Tracing a nanobody's mutations at the surface of CyaY

The binder covered a stretch of beta sheet on the iron-sulfur cluster assembly protein CyaY from Myxococcia, along with a short helical segment and neighbouring loops. This surface mixed aromatic and aliphatic side chains with polar and charged ones.

Target sequence: MAASKYRERARQTMTAIVSAFDDVDADDVDVEEAGDVIHLRFRGGSRCVINTQSPVEQIWLAGEGRGWHFSYDETHGKWVSDKDSDEELFAVIARITKNAVSIDLTF

Starting nanobody (VHH): QVQLQESGGGLVQAGGSLRLSCVASGRIFGINDAVWFRQAPGKERKFVAAIIDGGTKYAESVKGRFTISRDNAKNTVHLQMNSLKPEDTAVYYCHSFIYSLADVYWGKGTQVTVSS

A model of the two together, with the target as the first chain:
């Protein structure tokens, strides 16, 4: 029951991440989705990776030399970092993208 | 170029122990997050253990018998497997998140065979 809810939410979330870049020039951000992984490659050489982790029901993200482990907050309908509940998954991606290529993402 | 290589598998009698290692080669500053999975013949890959900054997690079937650990001076993750049972027989795979590279990696697997 919980595992199937996680899978559907994670799938929807990964789709939303890729879709946020639909109108972004590939020369600014190259987006590659393969299975459970999204790679973002920014102009200038920096990168961000997002990966679903079903066994712990999380989404893991690495970027800017750091890592985040997001769990779904049922009450607020958001993926929040296990170390800082003020850090939400889409906001972190938007911040990394803004820092790397000065593009404002809308999810 | 980063590669993960598992080692330490082999044939062992039930009740025995093995220690698996997963070593990352290349220019990195440690393995940050790691997961061990296993896959028995004809079955789906299953979670065994994970290690992250916030701690460790284990599949119920291995709790108390297996211990995951990390030695980032050597870019290595270990799985100590004690009190092995025939049902632990599988290929064991290391899956790693390396923050400095913003990427994920899989090893090629190492065979563990536990005879009764």
């Amino acid at each position: 029951m919980a595992a199937s809810k996680y899978r559907e939410r994670a799938r929807q979330t990964m789709t939303a991440i890729v879709s946020a870049f639909d109108d972004v020039d590939a020369d600014d951000v190259d987006v590659e989705e393969a299975g459970d992984v999204i790679h973002l490659r920014f102009r200038g050489g920096s990168r961000c990776v997002i990966n679903t982790q079903s066994p712990v029901e999380q989404i893991w993200l690495a970027g800017e030399g750091r890592g985040w482990h997001f769990s779904y907050d049922e009450t607020h309908g958001k993926w929040v970092s296990d170390k800082d509940s003020d850090e939400e998954l889409f906001a972190v991606i938007a911040r990394i993208t803004k820092n790397a290529v000065s593009i404002d993402l809308t999810f | 170029q980063v590669q993960l290589q598992e080692s330490g598998g082999g044939l062992v009698q039930a009740g025995g122990s093995l220690r698996l290692s997963c070593v990352a080669s290349g220019r990195i500053f440690g393995i940050n997050d790691a997961v061990w999975f296993r896959q028995a013949p004809g079955k789906e890959r299953k979670f065994v253990a994970a290690i992250i900054d916030g701690g460790t997690k284990y599949a119920e079937s291995v709790k108390g018998r297996f211990t995951i650990s990390r030695d980032n001076a050597k870019n290595t993750v270990h799985l100590q497997m004690n009190s092995l049972k025939p049902e632990d027989t599988a290929v064991y795979y290391c899956h790693s998140f390396i923050y400095s590279l913003a990427d994920v990696y899989w090893g090629k697997g190492t065979q563990v065979t536990v005879s009764s």

All structures were computed, and each outcome reflects an assessment of a predicted interface, not a measurement. Numbering runs sequentially along each chain and follows no antibody scheme.

In the starting model, the binder's CDR1 and CDR2 lay against target W60 and H69, its framework met target P55, and its CDR3 spread across the sheet. Every mutation below was in the binder, and each variant was built from and compared with the incumbent, the best design so far.

1. It seemed from the prediction that the H95->L/A102->W variant bound far less strongly than the incumbent, here the starting design. In CDR3, H95 had hydrogen-bonded to target N51 and Q53, and A102 had rested against target R47. Leucine cannot form those bonds, and tryptophan needs much more room. No reliable bound arrangement emerged, so these remained only possible causes.

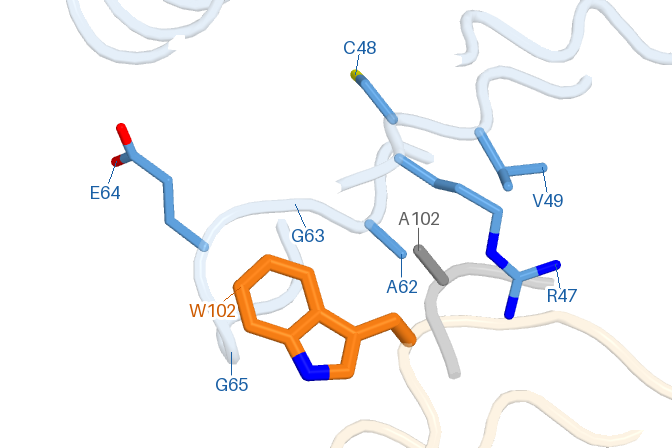
A102->W is shown near target R47, C48 and A62, with the old side chain gray, the new one orange and target residues blue. Only one of the repeated predictions is pictured each time, with dashes for its possible hydrogen bonds; the description keeps to bonds found in a majority of the models.

2. The Y99->A/L101->K variant was predicted to lose much of its affinity. Y99, in CDR3, had lain against target R66 and G67 and hydrogen-bonded to target H69, whereas alanine reached only R66. K101 kept the backbone bond to target R47. The missing tyrosine contacts offered the likelier explanation, although lysine also brought positive charge near an arginine.

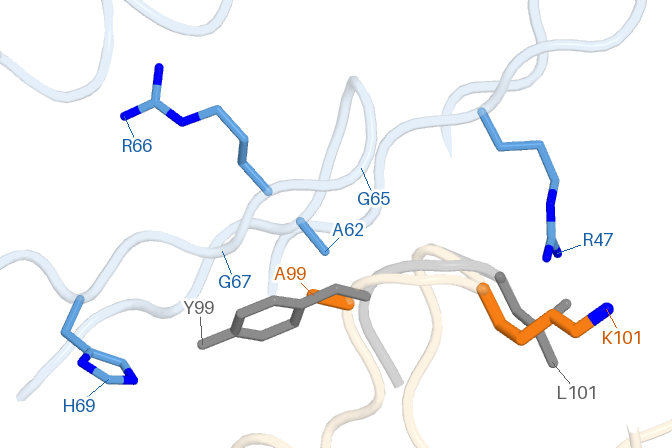
Y99->A/L101->K is shown with target R47, R66, G67 and H69.

3. Adding I52->E/F97->L made little difference to predicted binding, and the incumbent stayed. In CDR2, E52 kept isoleucine's contact with target H69 but left target W60 and approached the like charge of target D82. In CDR3, L97 retained only W60 and A62 from the target patch that phenylalanine had covered. The contacts did not explain why these losses cost so little.

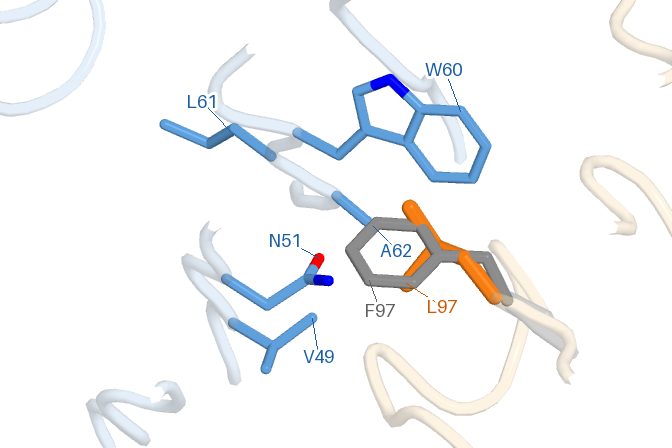
F97->L is shown with target V49, N51, W60, L61 and A62.

4. Predicted binding under G54->D/F97->M was improved, and this variant became the incumbent. M97 covered target V49, W60, L61 and A62, although both it and binder H95 lost touch with target N51. D54, in CDR2, made no lasting contact, but nearby binder I52 gained target V56. Flexible methionine may have suited the hydrophobic patch, or aspartate may have shifted CDR2.

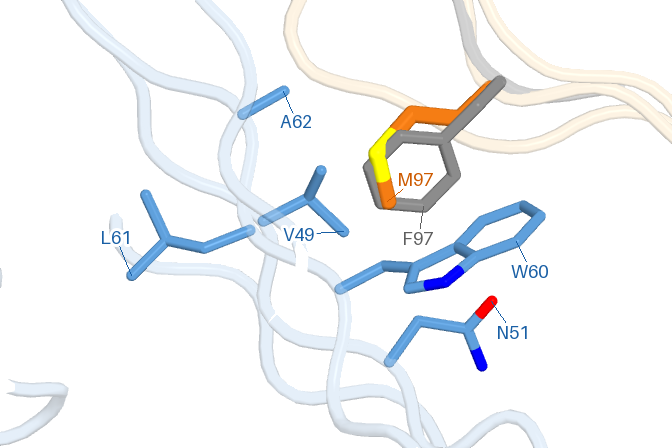
F97->M is shown with target V49, N51, W60, L61 and A62.

5. The Y99->F/V104->Q variant seemed, as modelled, to bind far less strongly than the incumbent. Phenylalanine stayed against target R66 and G67 but lacked the hydroxyl that had bonded to target H69. In CDR3, V104 had touched target V37 and N51, while polar glutamine met only V37. Either loss could have mattered.

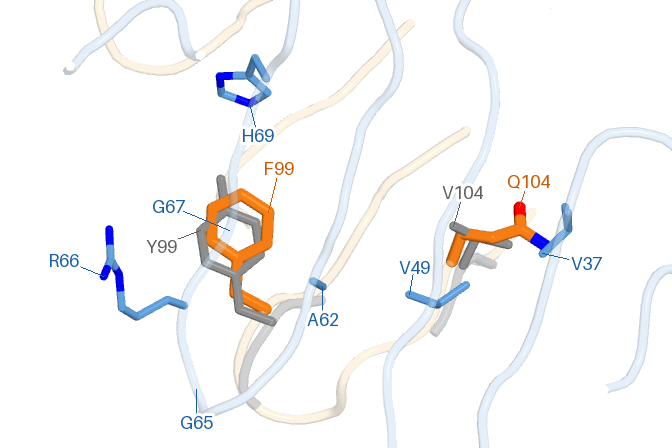
Y99->F/V104->Q is shown with target V37, R66, G67 and H69.

6. The F29->S/I52->T variant was predicted to gain affinity and became the incumbent. Position 29, in CDR1, had no stable target contact before or after. T52 gave up target V56 but kept W60 and H69. Binder D54 now hydrogen-bonded to target H69 and took over the salt bridge to target K83 from binder D53, despite lying near target D82. The smaller threonine plausibly let CDR2 settle differently, though a role for serine could not be excluded.

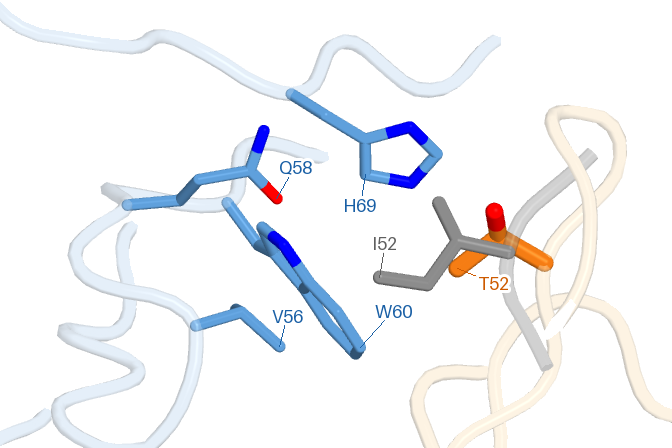
I52->T is shown with target V56, W60 and H69.

7. Adding D53->A/V104->R was expected to make binding much weaker. Position 53, in CDR2, only grazed target K83 either way. R104 kept valine's contacts and formed a salt bridge with target D36, but binder H95 lost its bond to target Q53. The long arginine may have disturbed its neighbour, and the new salt bridge evidently did not rescue the variant.

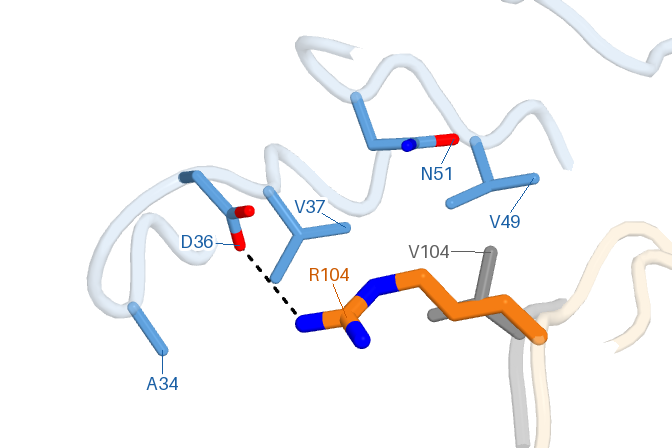
V104->R is shown with target D36, V37 and N51.

8. Computed binding under T52->S/D54->F was impaired. Without threonine's methyl group, S52 left target W60 and scarcely reached H69. F54 lay against target H69 and K83 but could supply neither aspartate's hydrogen bond nor its salt bridge. Binder Y99 also lost its bond to H69, so both packing and polar pairing may have suffered.

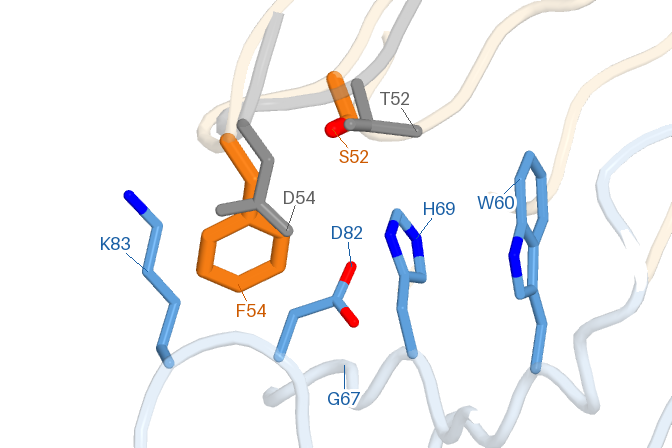
T52->S/D54->F is shown with target W60, H69, D82 and K83.

9. The model suggested that the D33->E/H95->Q variant bound far less strongly than the incumbent. In CDR1, E33 preserved aspartate's contacts with target W60 and H69. Q95 bonded to target Q53 but not N51, both of which histidine reached in this incumbent. Binder D54 and Y99 lost their bonds to target H69, suggesting that even conservative changes could unsettle neighbouring contacts.

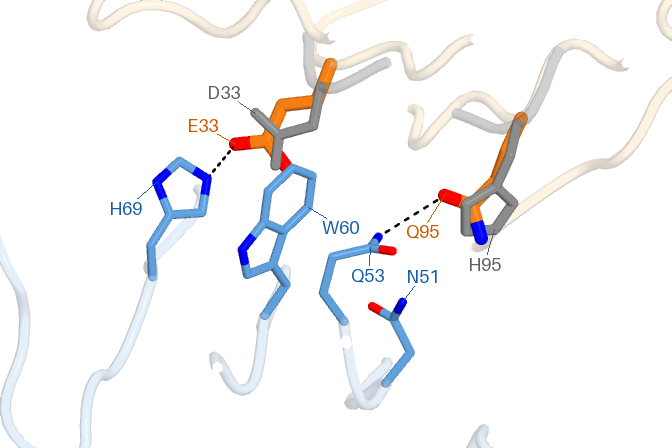
D33->E/H95->Q is shown with target N51, Q53, W60 and H69.

10. The K57->R/D103->E variant was predicted to keep roughly the affinity of the incumbent, which stayed in place. In CDR2, R57 touched target V56 as lysine had. In CDR3, E103 kept the hydrogen bond to target H39 and lay more closely against it, while binder M97 lost target V49. Both mutations conserved charge and partner, which probably explained the tolerance.

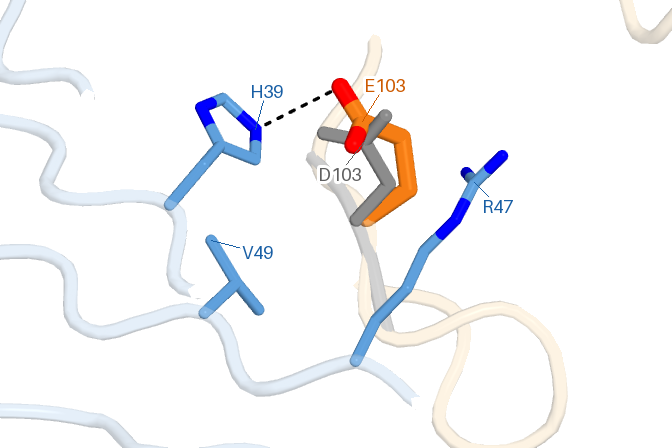
D103->E is shown with target H39, R47 and V49.

11. Adding K57->E/Y99->F was expected to make binding weaker. E57 still touched target V56 despite its reversed charge. F99 again kept target R66 and G67 but lost the bond to H69. That pointed toward the missing hydroxyl, although an electrostatic cost at position 57 remained possible.

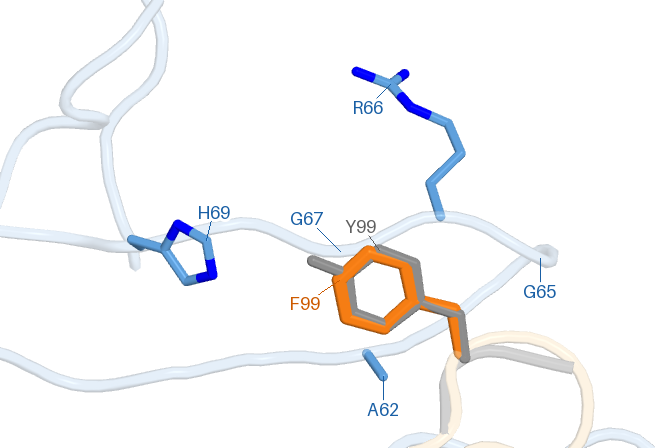
Y99->F is shown with target R66, G67 and H69.

12. Predicted binding under D33->F/Y99->N was severely impaired. F33 touched target H69 without a hydrogen bond and lost W60. N99 stayed beside target R66 and G67 but was perhaps too short to find a bonding partner. Binder D54 also came away from target H69 and K83, so the polar network around H69 appeared to have unravelled.

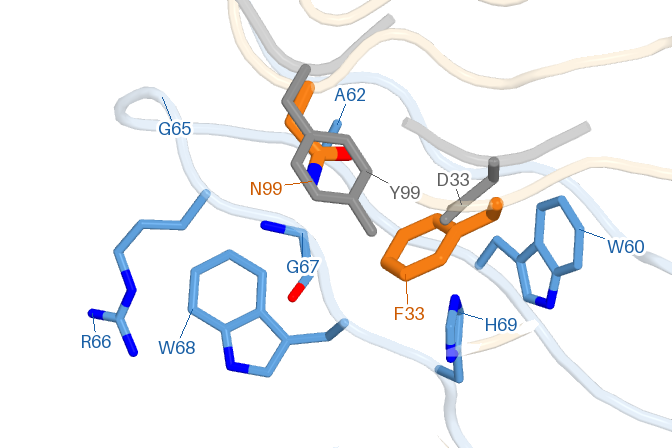
D33->F/Y99->N is shown with target W60, R66, G67 and H69.

13. The D33->G/D103->E variant seemed in the model to bind far less strongly than the incumbent. Glycine hardly reached target W60 or H69. Binder N32 picked up a bond to H69, but binder D54 lost its own and its salt bridge to target K83. Because E103 behaved as in variant 10, where it was tolerated, removing D33 was the likelier cause.

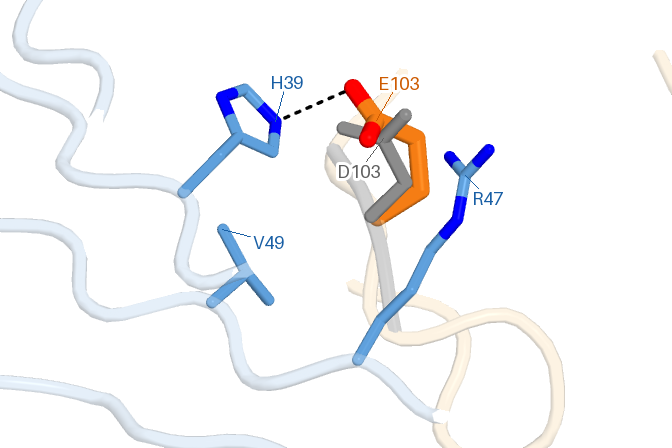
D103->E is shown with target H39, R47 and V49.

14. The D53->N/Y99->M variant was predicted to lose a great deal of affinity. N53 moved against target K83, while binder D54 lost its links to target K83 and H69. M99 covered target R66 and G67 without a hydrogen bond. Packing alone again looked insufficient at position 99, though the rearranged CDR2 could have shared the blame.

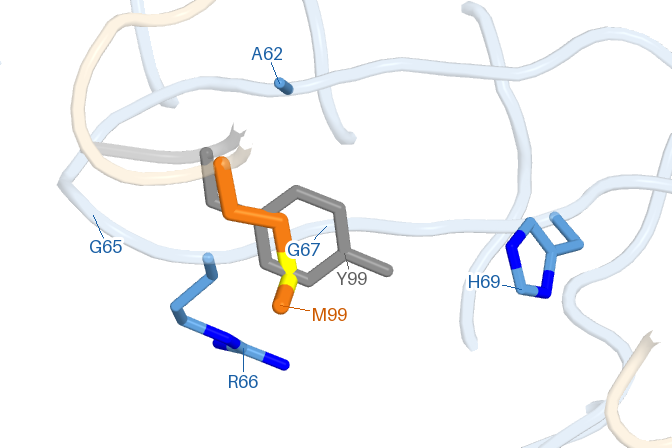
Y99->M is shown with target R66, G67 and H69.

15. Adding D54->T/Y99->Q was expected to make binding tighter, and this variant became the incumbent. T54 gave up aspartate's bond to target H69 and its salt bridge, but stayed against target K83 and hydrogen-bonded to D82, replacing a likely repulsion. Q99 kept target R66 and G67 and bonded to the G67 backbone instead of H69. Binder K57 and L101 also gained bonds involving backbone atoms, to target P55 and R47 respectively. Unlike earlier replacements at position 99, glutamine found a polar partner, but neither mutation was tested alone.

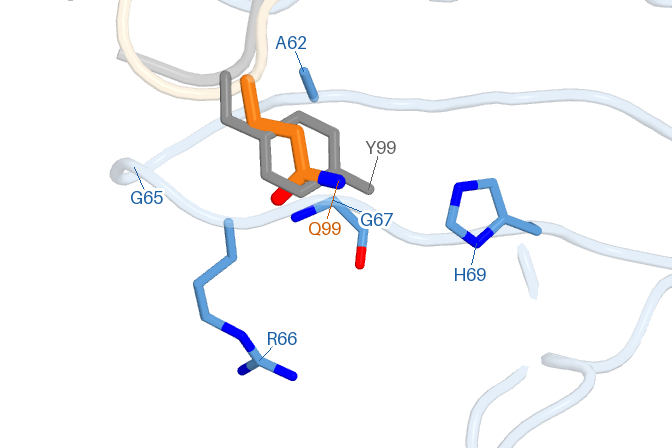
Y99->Q is shown with target R66, G67 and H69.

16. Computed binding under L101->Y/A102->R was greatly impaired. Y101 kept the backbone bond to target R47. Alanine had nestled against target R47, C48 and A62, whereas R102 touched only R47, bringing like charges together. Binder V35 also lost target W60. As with tryptophan in variant 1, a large side chain probably fitted poorly at position 102.

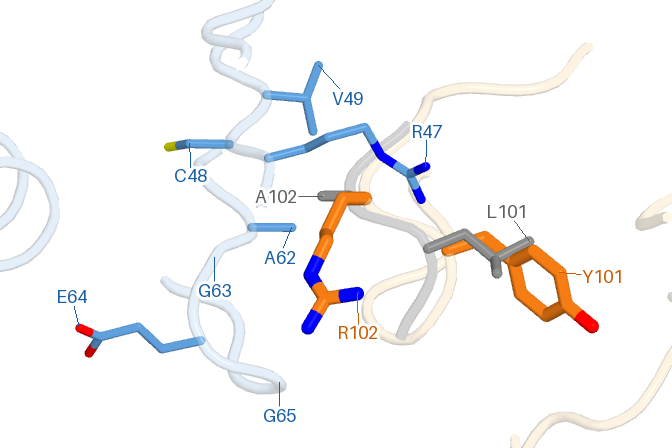
L101->Y/A102->R is shown with target R47, C48 and A62.

17. It seemed from the prediction that the A50->S/T52->R variant bound far less strongly than the incumbent. Position 50, in CDR2, only brushed target V56 before and after. R52 kept target W60 and H69 and added a hydrogen bond to Q58 and a salt bridge with D82. These gains did not explain the outcome, though confining a large charged group may have been costly.

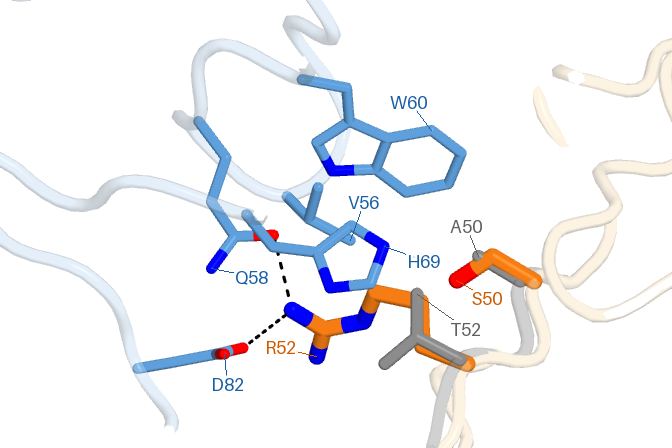
A50->S/T52->R is shown with target V56, Q58, W60, H69 and D82.

The best design was variant 15, which carried F29->S/I52->T/G54->T/F97->M/Y99->Q relative to the start. Its interface was modelled with confidence, and it was predicted to bind far better than the starting nanobody.

Final sequence: QVQLQESGGGLVQAGGSLRLSCVASGRISGINDAVWFRQAPGKERKFVAAITDTGTKYAESVKGRFTISRDNAKNTVHLQMNSLKPEDTAVYYCHSMIQSLADVYWGKGTQVTVSS

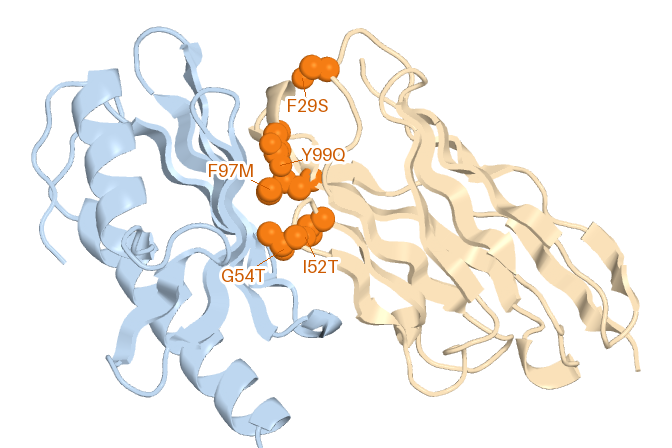
The final complex is shown with the target pale blue, the binder pale orange and the side chains that differ from the start as orange spheres.

For this target, the predictions favored modestly sized side chains around W60 and H69, supplied by binder D33, V35 and T52, with methionine at 97 covering the adjoining hydrophobic patch. They favored a hydrogen-bonding side chain at 99, glutamine or tyrosine, along target R66 and G67, and a small polar one at 54, preferably neutral threonine, beside target D82 and K83. Binder F37 and F47, never varied, covered target P55.

The favored designs also kept binder H95 for target Q53, D53 near target K83, an acid at 103 for target H39, alanine at 102 and valine at 104. Since mutations came in pairs, these preferences were inferences. The predictions argued against replacing D33 or H95, leaving position 99 without a hydrogen bond, adding bulk at 102, or placing arginine at 52 or 104, even where it formed a salt bridge.